The starting design is an antibody Fv set against a glyoxalase-like domain-containing protein from Nocardia. Its CDR-H3 lies on a target strand and the adjoining loop, while VL reaches both that strand and a helix.

Target: MTSGDQPPAEERHGDEIASIRDQLRSIEDTAGAGYRVVREPNPPYGWNLVDPTGVVVCSGPLDRLELWVTRRNTESGQ

Starting design: VH: QVQLVQSGAEVKKPGASVKVSCKASGYTFTSFYIHWVRQAPGQGLEWMGYIDPKKGETKYNEKFKGKATMTSDTSASTAYMELSSLRSDDTAVYYCARAQYPLEPFDYWGQGTTVTVSS VL: DIVMTQSPSTLSASVGDRVTITCKASQSVLLDLAWYQQKPGKAPKLLISDIDELQSGVPSRFSGSGSGTEFTLTISSLQPDDFATYFCQQVDREPLTFGQGTKLEIK

Numbering is sequential along each chain, and binder residues are marked VH or VL. Acidic side chains meet the target's arginines: VH E104 pairs with R36, VL D32 and D92 with R39, and VL D52 with R21. All structures and binding effects here come from computation, not measurement.

## Round 1

VH Y101 rests on target V38 and V50, while VL R93 has no steady contact. What do VH Y101D and VL R93Q do together?

Predicted binding is reduced, so the start remains the working design. The complex cannot be modelled reliably, leaving the cause open.

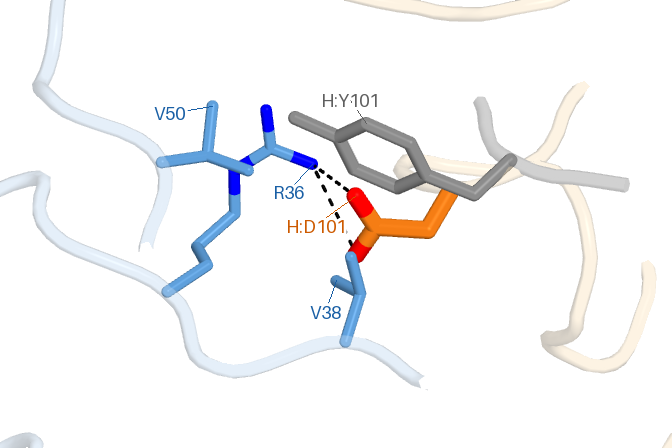
VH Y101D near target R36, V38 and V50, with the old side chain gray, the new one orange and target residues blue. Here and below, any dashes link polar atoms that lie close in one sampled model; only those that persist from model to model count as bonds in the text.

## Round 2

VH Q100 grazes target R36, and VH L103 lies against R39 and P41. How does VH Q100R with L103T fare?

The pair improves predicted binding and joins the working design. VH T103 keeps the packing and hydrogen-bonds to the backbone of target R39, while VH R100 makes no steady contact. Among other shifts, VL L30 meets target W47 and VL D32 loses its salt bridge. Threonine's hydroxyl plausibly helps, though neither mutation is tested alone.

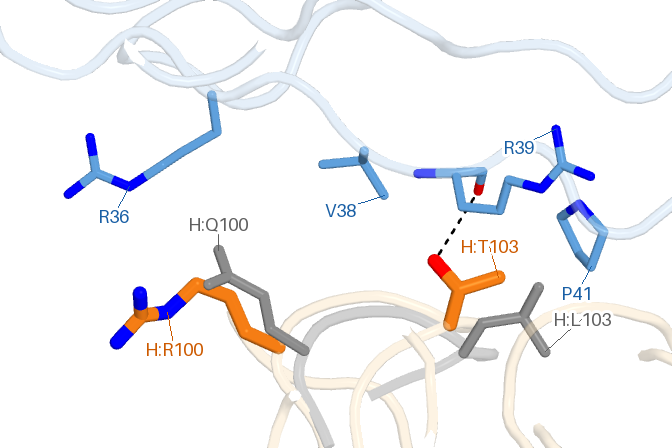
VH L103T and Q100R beside target R36, V38, R39 and P41.

## Round 3

VH Y101 now leans on target R36 and V38. What follows from VH Y101A?

Predicted binding is greatly reduced, and tyrosine stays. No reliable placement emerges, but alanine probably offers too little, having neither a ring for packing nor a charge to attract R36.

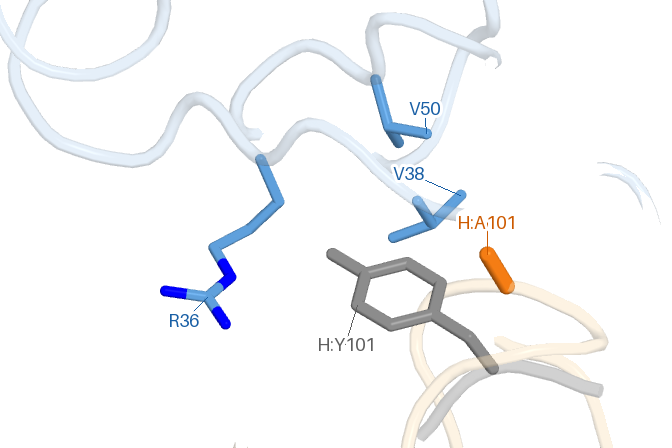
VH Y101A with target R36, V38 and V50.

## Round 4

VL I51 brushes target I17 and R21, while VL R93 touches Y45 near the like-charged R39. What happens with VL I51F and R93E?

A large reduction in predicted binding rules the pair out. An acid near R39 looks sensible, but without a trustworthy structure its effect cannot be separated from that of the bulky phenylalanine.

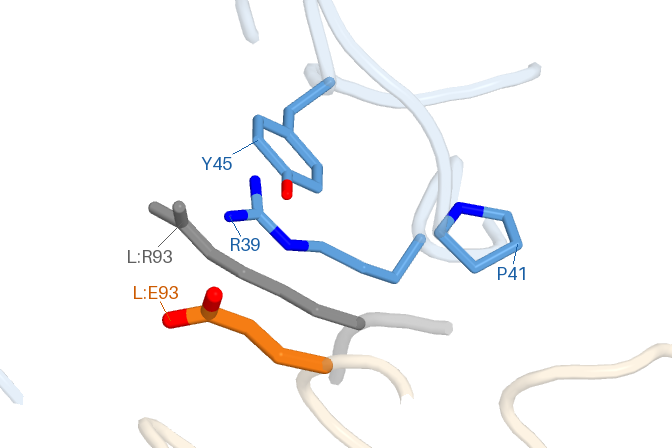
VL R93E with target R39, P41 and Y45.

## Round 5

VL L31 contacts target R21, and VL R93 still sits by Y45 and R39. How do VL L31E and R93F perform?

Predicted binding is sharply reduced, and neither is kept. The binder's position is too uncertain for contacts to explain why.

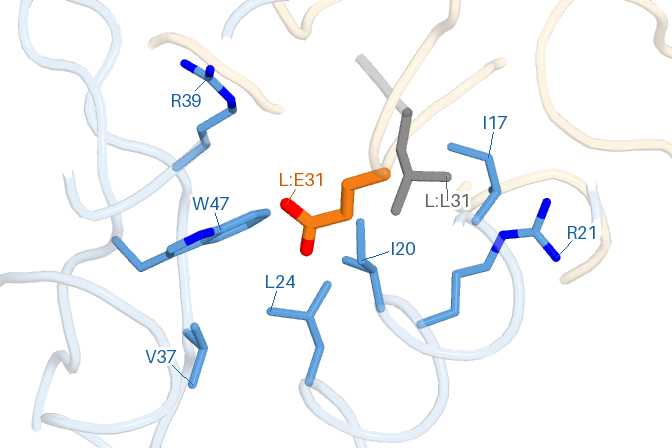
VL L31E among target I17, I20, R21, L24, R39 and W47.

## Round 6

VH Y101 covers target R36 and V38, and VL D32 only skims R39. What comes of VH Y101E with VL D32N?

Predicted binding is essentially unchanged, so the working design stands. VH E101 forms a salt bridge with R36 and still touches V38, while VL N32 remains marginal. Charge pairing may compensate for the lost ring.

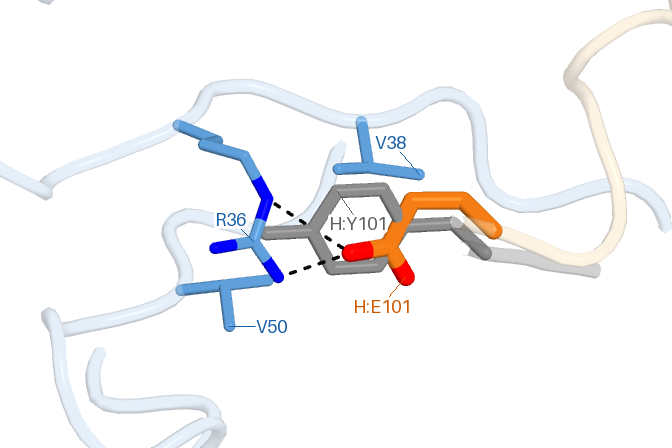
VH Y101E with target R36, V38 and V50.

## Round 7

With VH Y101 on target R36 and V38, and VL R93 beside Y45 and R39, what do VH Y101D and VL R93Q do now?

This time predicted binding is improved, and both are carried forward. VH D101 makes a salt bridge to R36 while touching V38. VL Q93 hydrogen-bonds to Y45 and removes a positive charge near R39. Either could help. The same pair lost in round 1, so its effect apparently depends on the CDR-H3 changes from round 2.

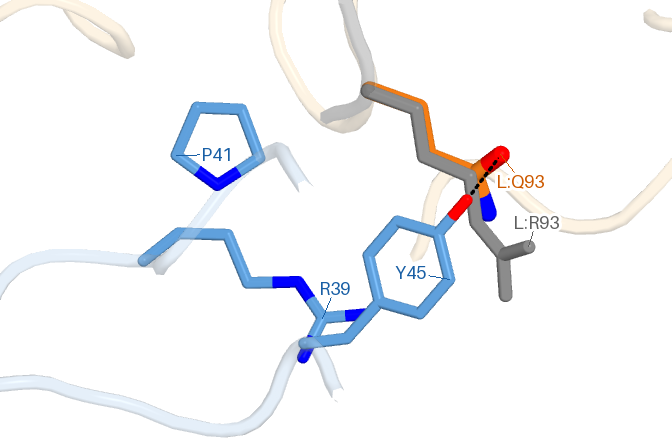
VL R93Q with target R39, P41 and Y45.

## Round 8

VH D101 pairs with target R36 and touches V38, while VL S28 grazes H13. What is the effect of VH D101Q and VL S28G?

They reduce predicted binding markedly and are dropped. VH Q101 retains V38 but lacks the salt bridge, and VL G28 has no steady contact. The lost charge is a likely cause, although glycine may also loosen CDR-L1.

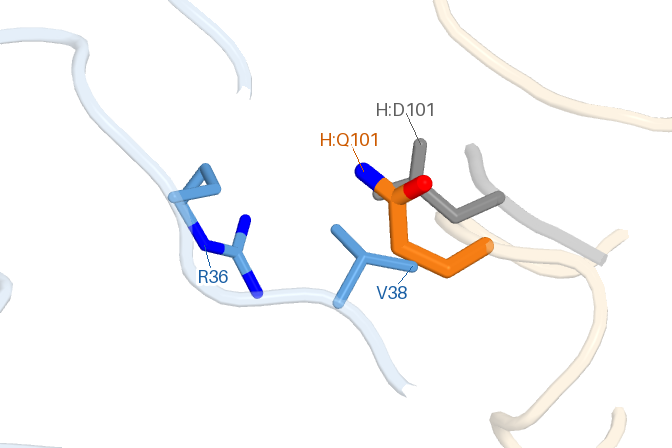
VH D101Q with target R36 and V38.

## Round 9

VH T103 bonds to the backbone of target R39 and touches P41, while VL D92 pairs with R39's charge. How does VH T103L with VL D92S turn out?

Predicted binding is greatly reduced, leaving the working design as it is. No dependable structure results, but removing two polar links to the same arginine is a plausible explanation.

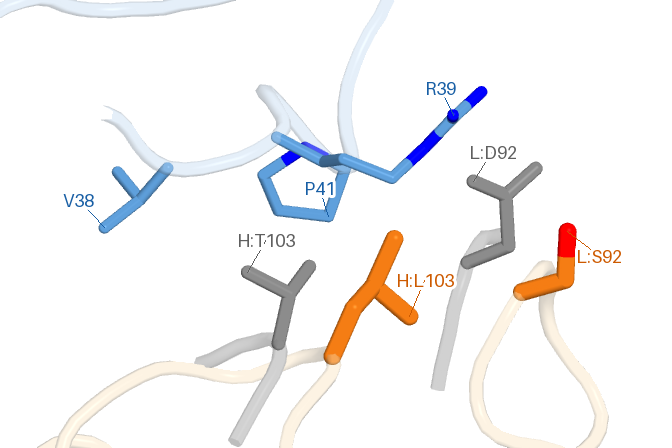
VH T103L and VL D92S around target V38, R39 and P41.

## Round 10

VH R100 now lies against target R36 despite their like charges, and VL D92 holds R39. What about VH R100N with VL D92F?

The pair is discarded, with predicted binding much reduced. The new contacts are uncertain, though phenylalanine cannot supply the salt bridge, which may account for the loss.

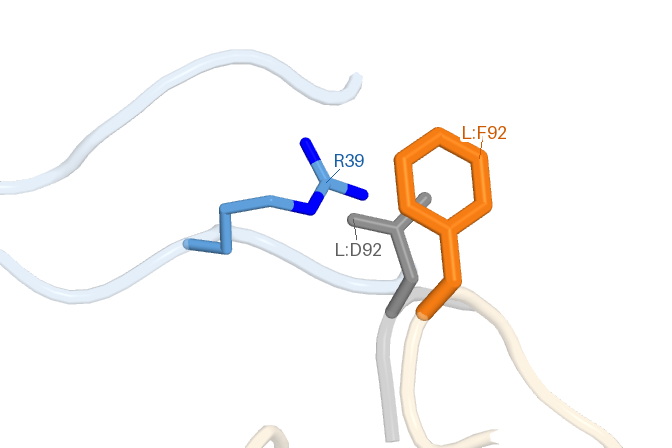
VL D92F beside target R39.

## Round 11

VH R100 touches target R36, and VL L31 lightly brushes I17, I20, R21 and L24. Where do VH R100Q and VL L31I lead?

Predicted binding is reduced, so neither stays. VH Q100 still meets R36, and VL I31 settles on I17. These contacts do not explain the decline, especially as a possible repulsion is gone.

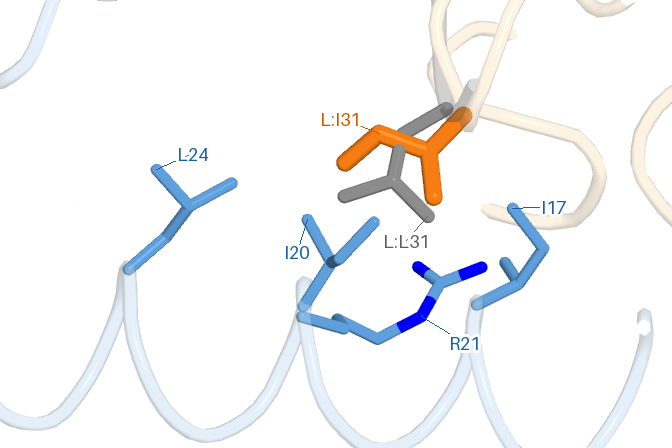
VL L31I with target I17, I20, R21 and L24.

## Round 12

VL D32 makes only glancing contact with target R39. What does VL D32M do?

It improves predicted binding and enters the working design. VL M32 packs against R39, and VL L31 gains firmer contact with target L24. With VL D92 already meeting the arginine's charge, a flexible nonpolar neighbor probably offers more than an unpaired acid.

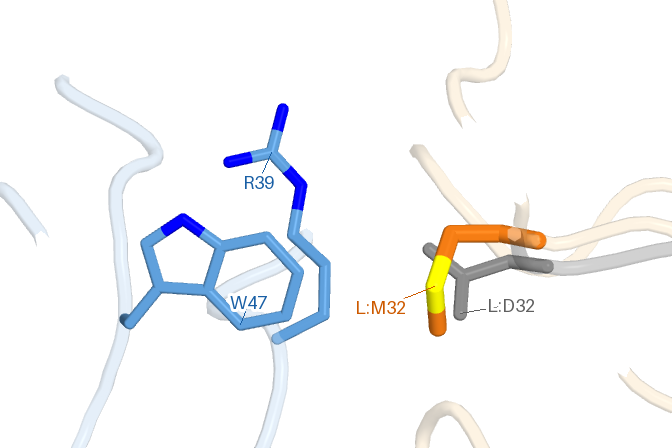
VL D32M with target R39 and W47.

## Round 13

VL L30 rests on target W47, and VL D92 pairs with R39. How do VL L30F and D92W fare?

Predicted binding is strongly reduced, and both are rejected. VL F30 meets target E16, I17 and I20. VL W92 lies against R39 and W47, with a backbone hydrogen bond to R39. The added packing seemingly cannot replace the salt bridge and the bond from VL Q93 to target Y45, both of which disappear.

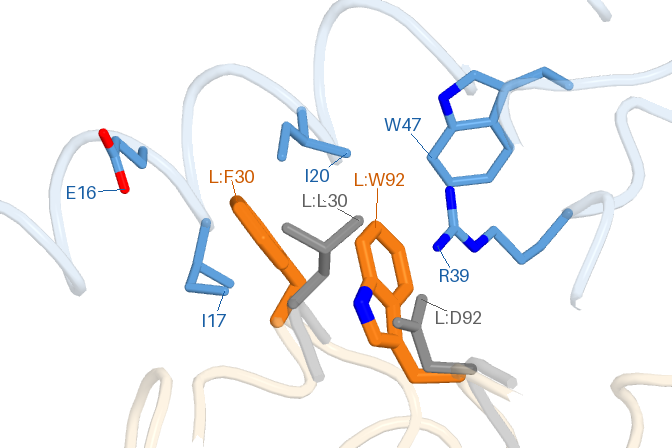
VL L30F and D92W with target E16, I17, I20, R39 and W47.

## Round 14

VH T103 hydrogen-bonds to target R39's backbone, and VL Q93 to Y45. What happens on reverting them with VH T103L and VL Q93R?

Predicted binding is heavily reduced, so the reversions are dropped. Both residues still pack, but their hydrogen bonds vanish and positive charge returns near R39. VL M32 also loses R39, suggesting that these positions support their neighbors' contacts.

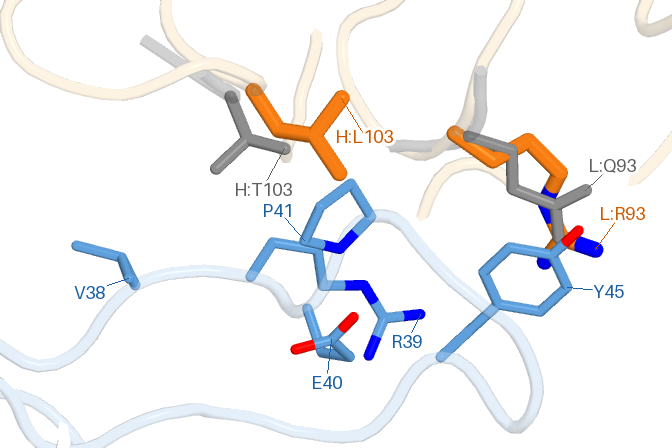
VH T103L and VL Q93R with target V38, R39, E40, P41 and Y45.

## Round 15

VH D101 and VL D92 form salt bridges with target R36 and R39, respectively. What results from VH D101F with VL D92E?

Both aspartates stay, because predicted binding is greatly reduced. VL E92 preserves its bridge, while VH F101 only packs against R36, V38 and V50. Losing the charge opposite R36 is the likelier cause, but glutamate's extra length may contribute.

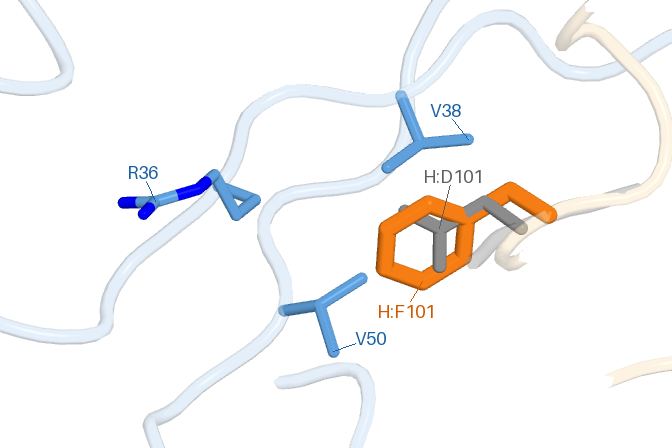
VH D101F with target R36, V38 and V50.

## Round 16

VL E53 pairs with target R21, and VL D92 with R39. What do VL E53Y and D92W bring?

They bring a steep reduction in predicted binding and are not kept. VL Y53 finds no steady contact, while VL W92 again lies on R39 and W47. Giving up both salt bridges probably outweighs the new packing.

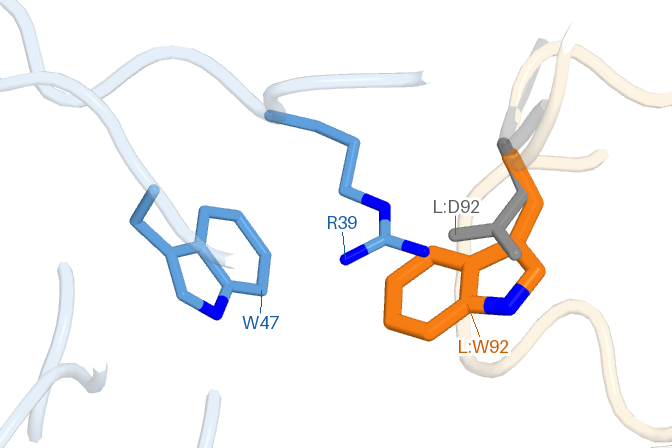
VL D92W with target R39 and W47.

## What the target favors

The best design comes from round 12 and carries VH Q100R, Y101D and L103T with VL D32M and R93Q. Its predicted binding is greatly improved over the start, though confidence in the modelled interface is moderate.

Final design: VH: QVQLVQSGAEVKKPGASVKVSCKASGYTFTSFYIHWVRQAPGQGLEWMGYIDPKKGETKYNEKFKGKATMTSDTSASTAYMELSSLRSDDTAVYYCARARDPTEPFDYWGQGTTVTVSS VL: DIVMTQSPSTLSASVGDRVTITCKASQSVLLMLAWYQQKPGKAPKLLISDIDELQSGVPSRFSGSGSGTEFTLTISSLQPDDFATYFCQQVDQEPLTFGQGTKLEIK

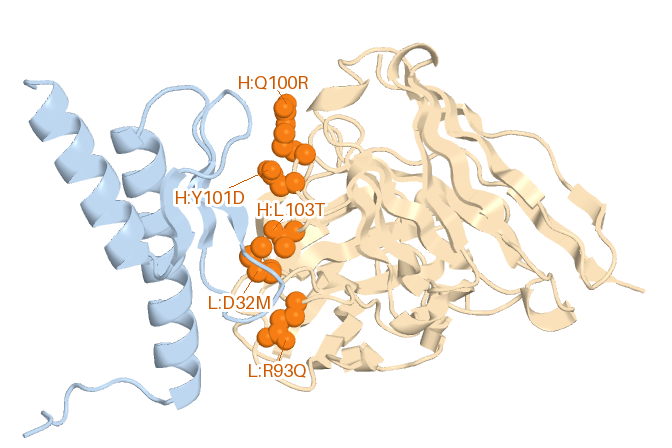
The final complex, with the target pale blue, the binder pale orange and side chains that differ from the start as orange spheres.

The predictions favor acids facing the target's arginines: VH D101 at R36, VL D92 at R39, and VL D52 and E53 at R21. Around target R39, they favor a small hydroxyl side chain at VH 103 to reach the backbone, methionine at VL 32 for packing, and a neutral amide at VL 93 to bond with Y45. Leucines at VL 30 and 31 cover target W47 and the helix.

They argue against alanine at VH 101, trading established salt bridges for aromatic bulk, and replacing VL D92, although that residue is only ever changed alongside another. Context matters too, since the same pair of mutations can reduce predicted binding in one design and improve it in another.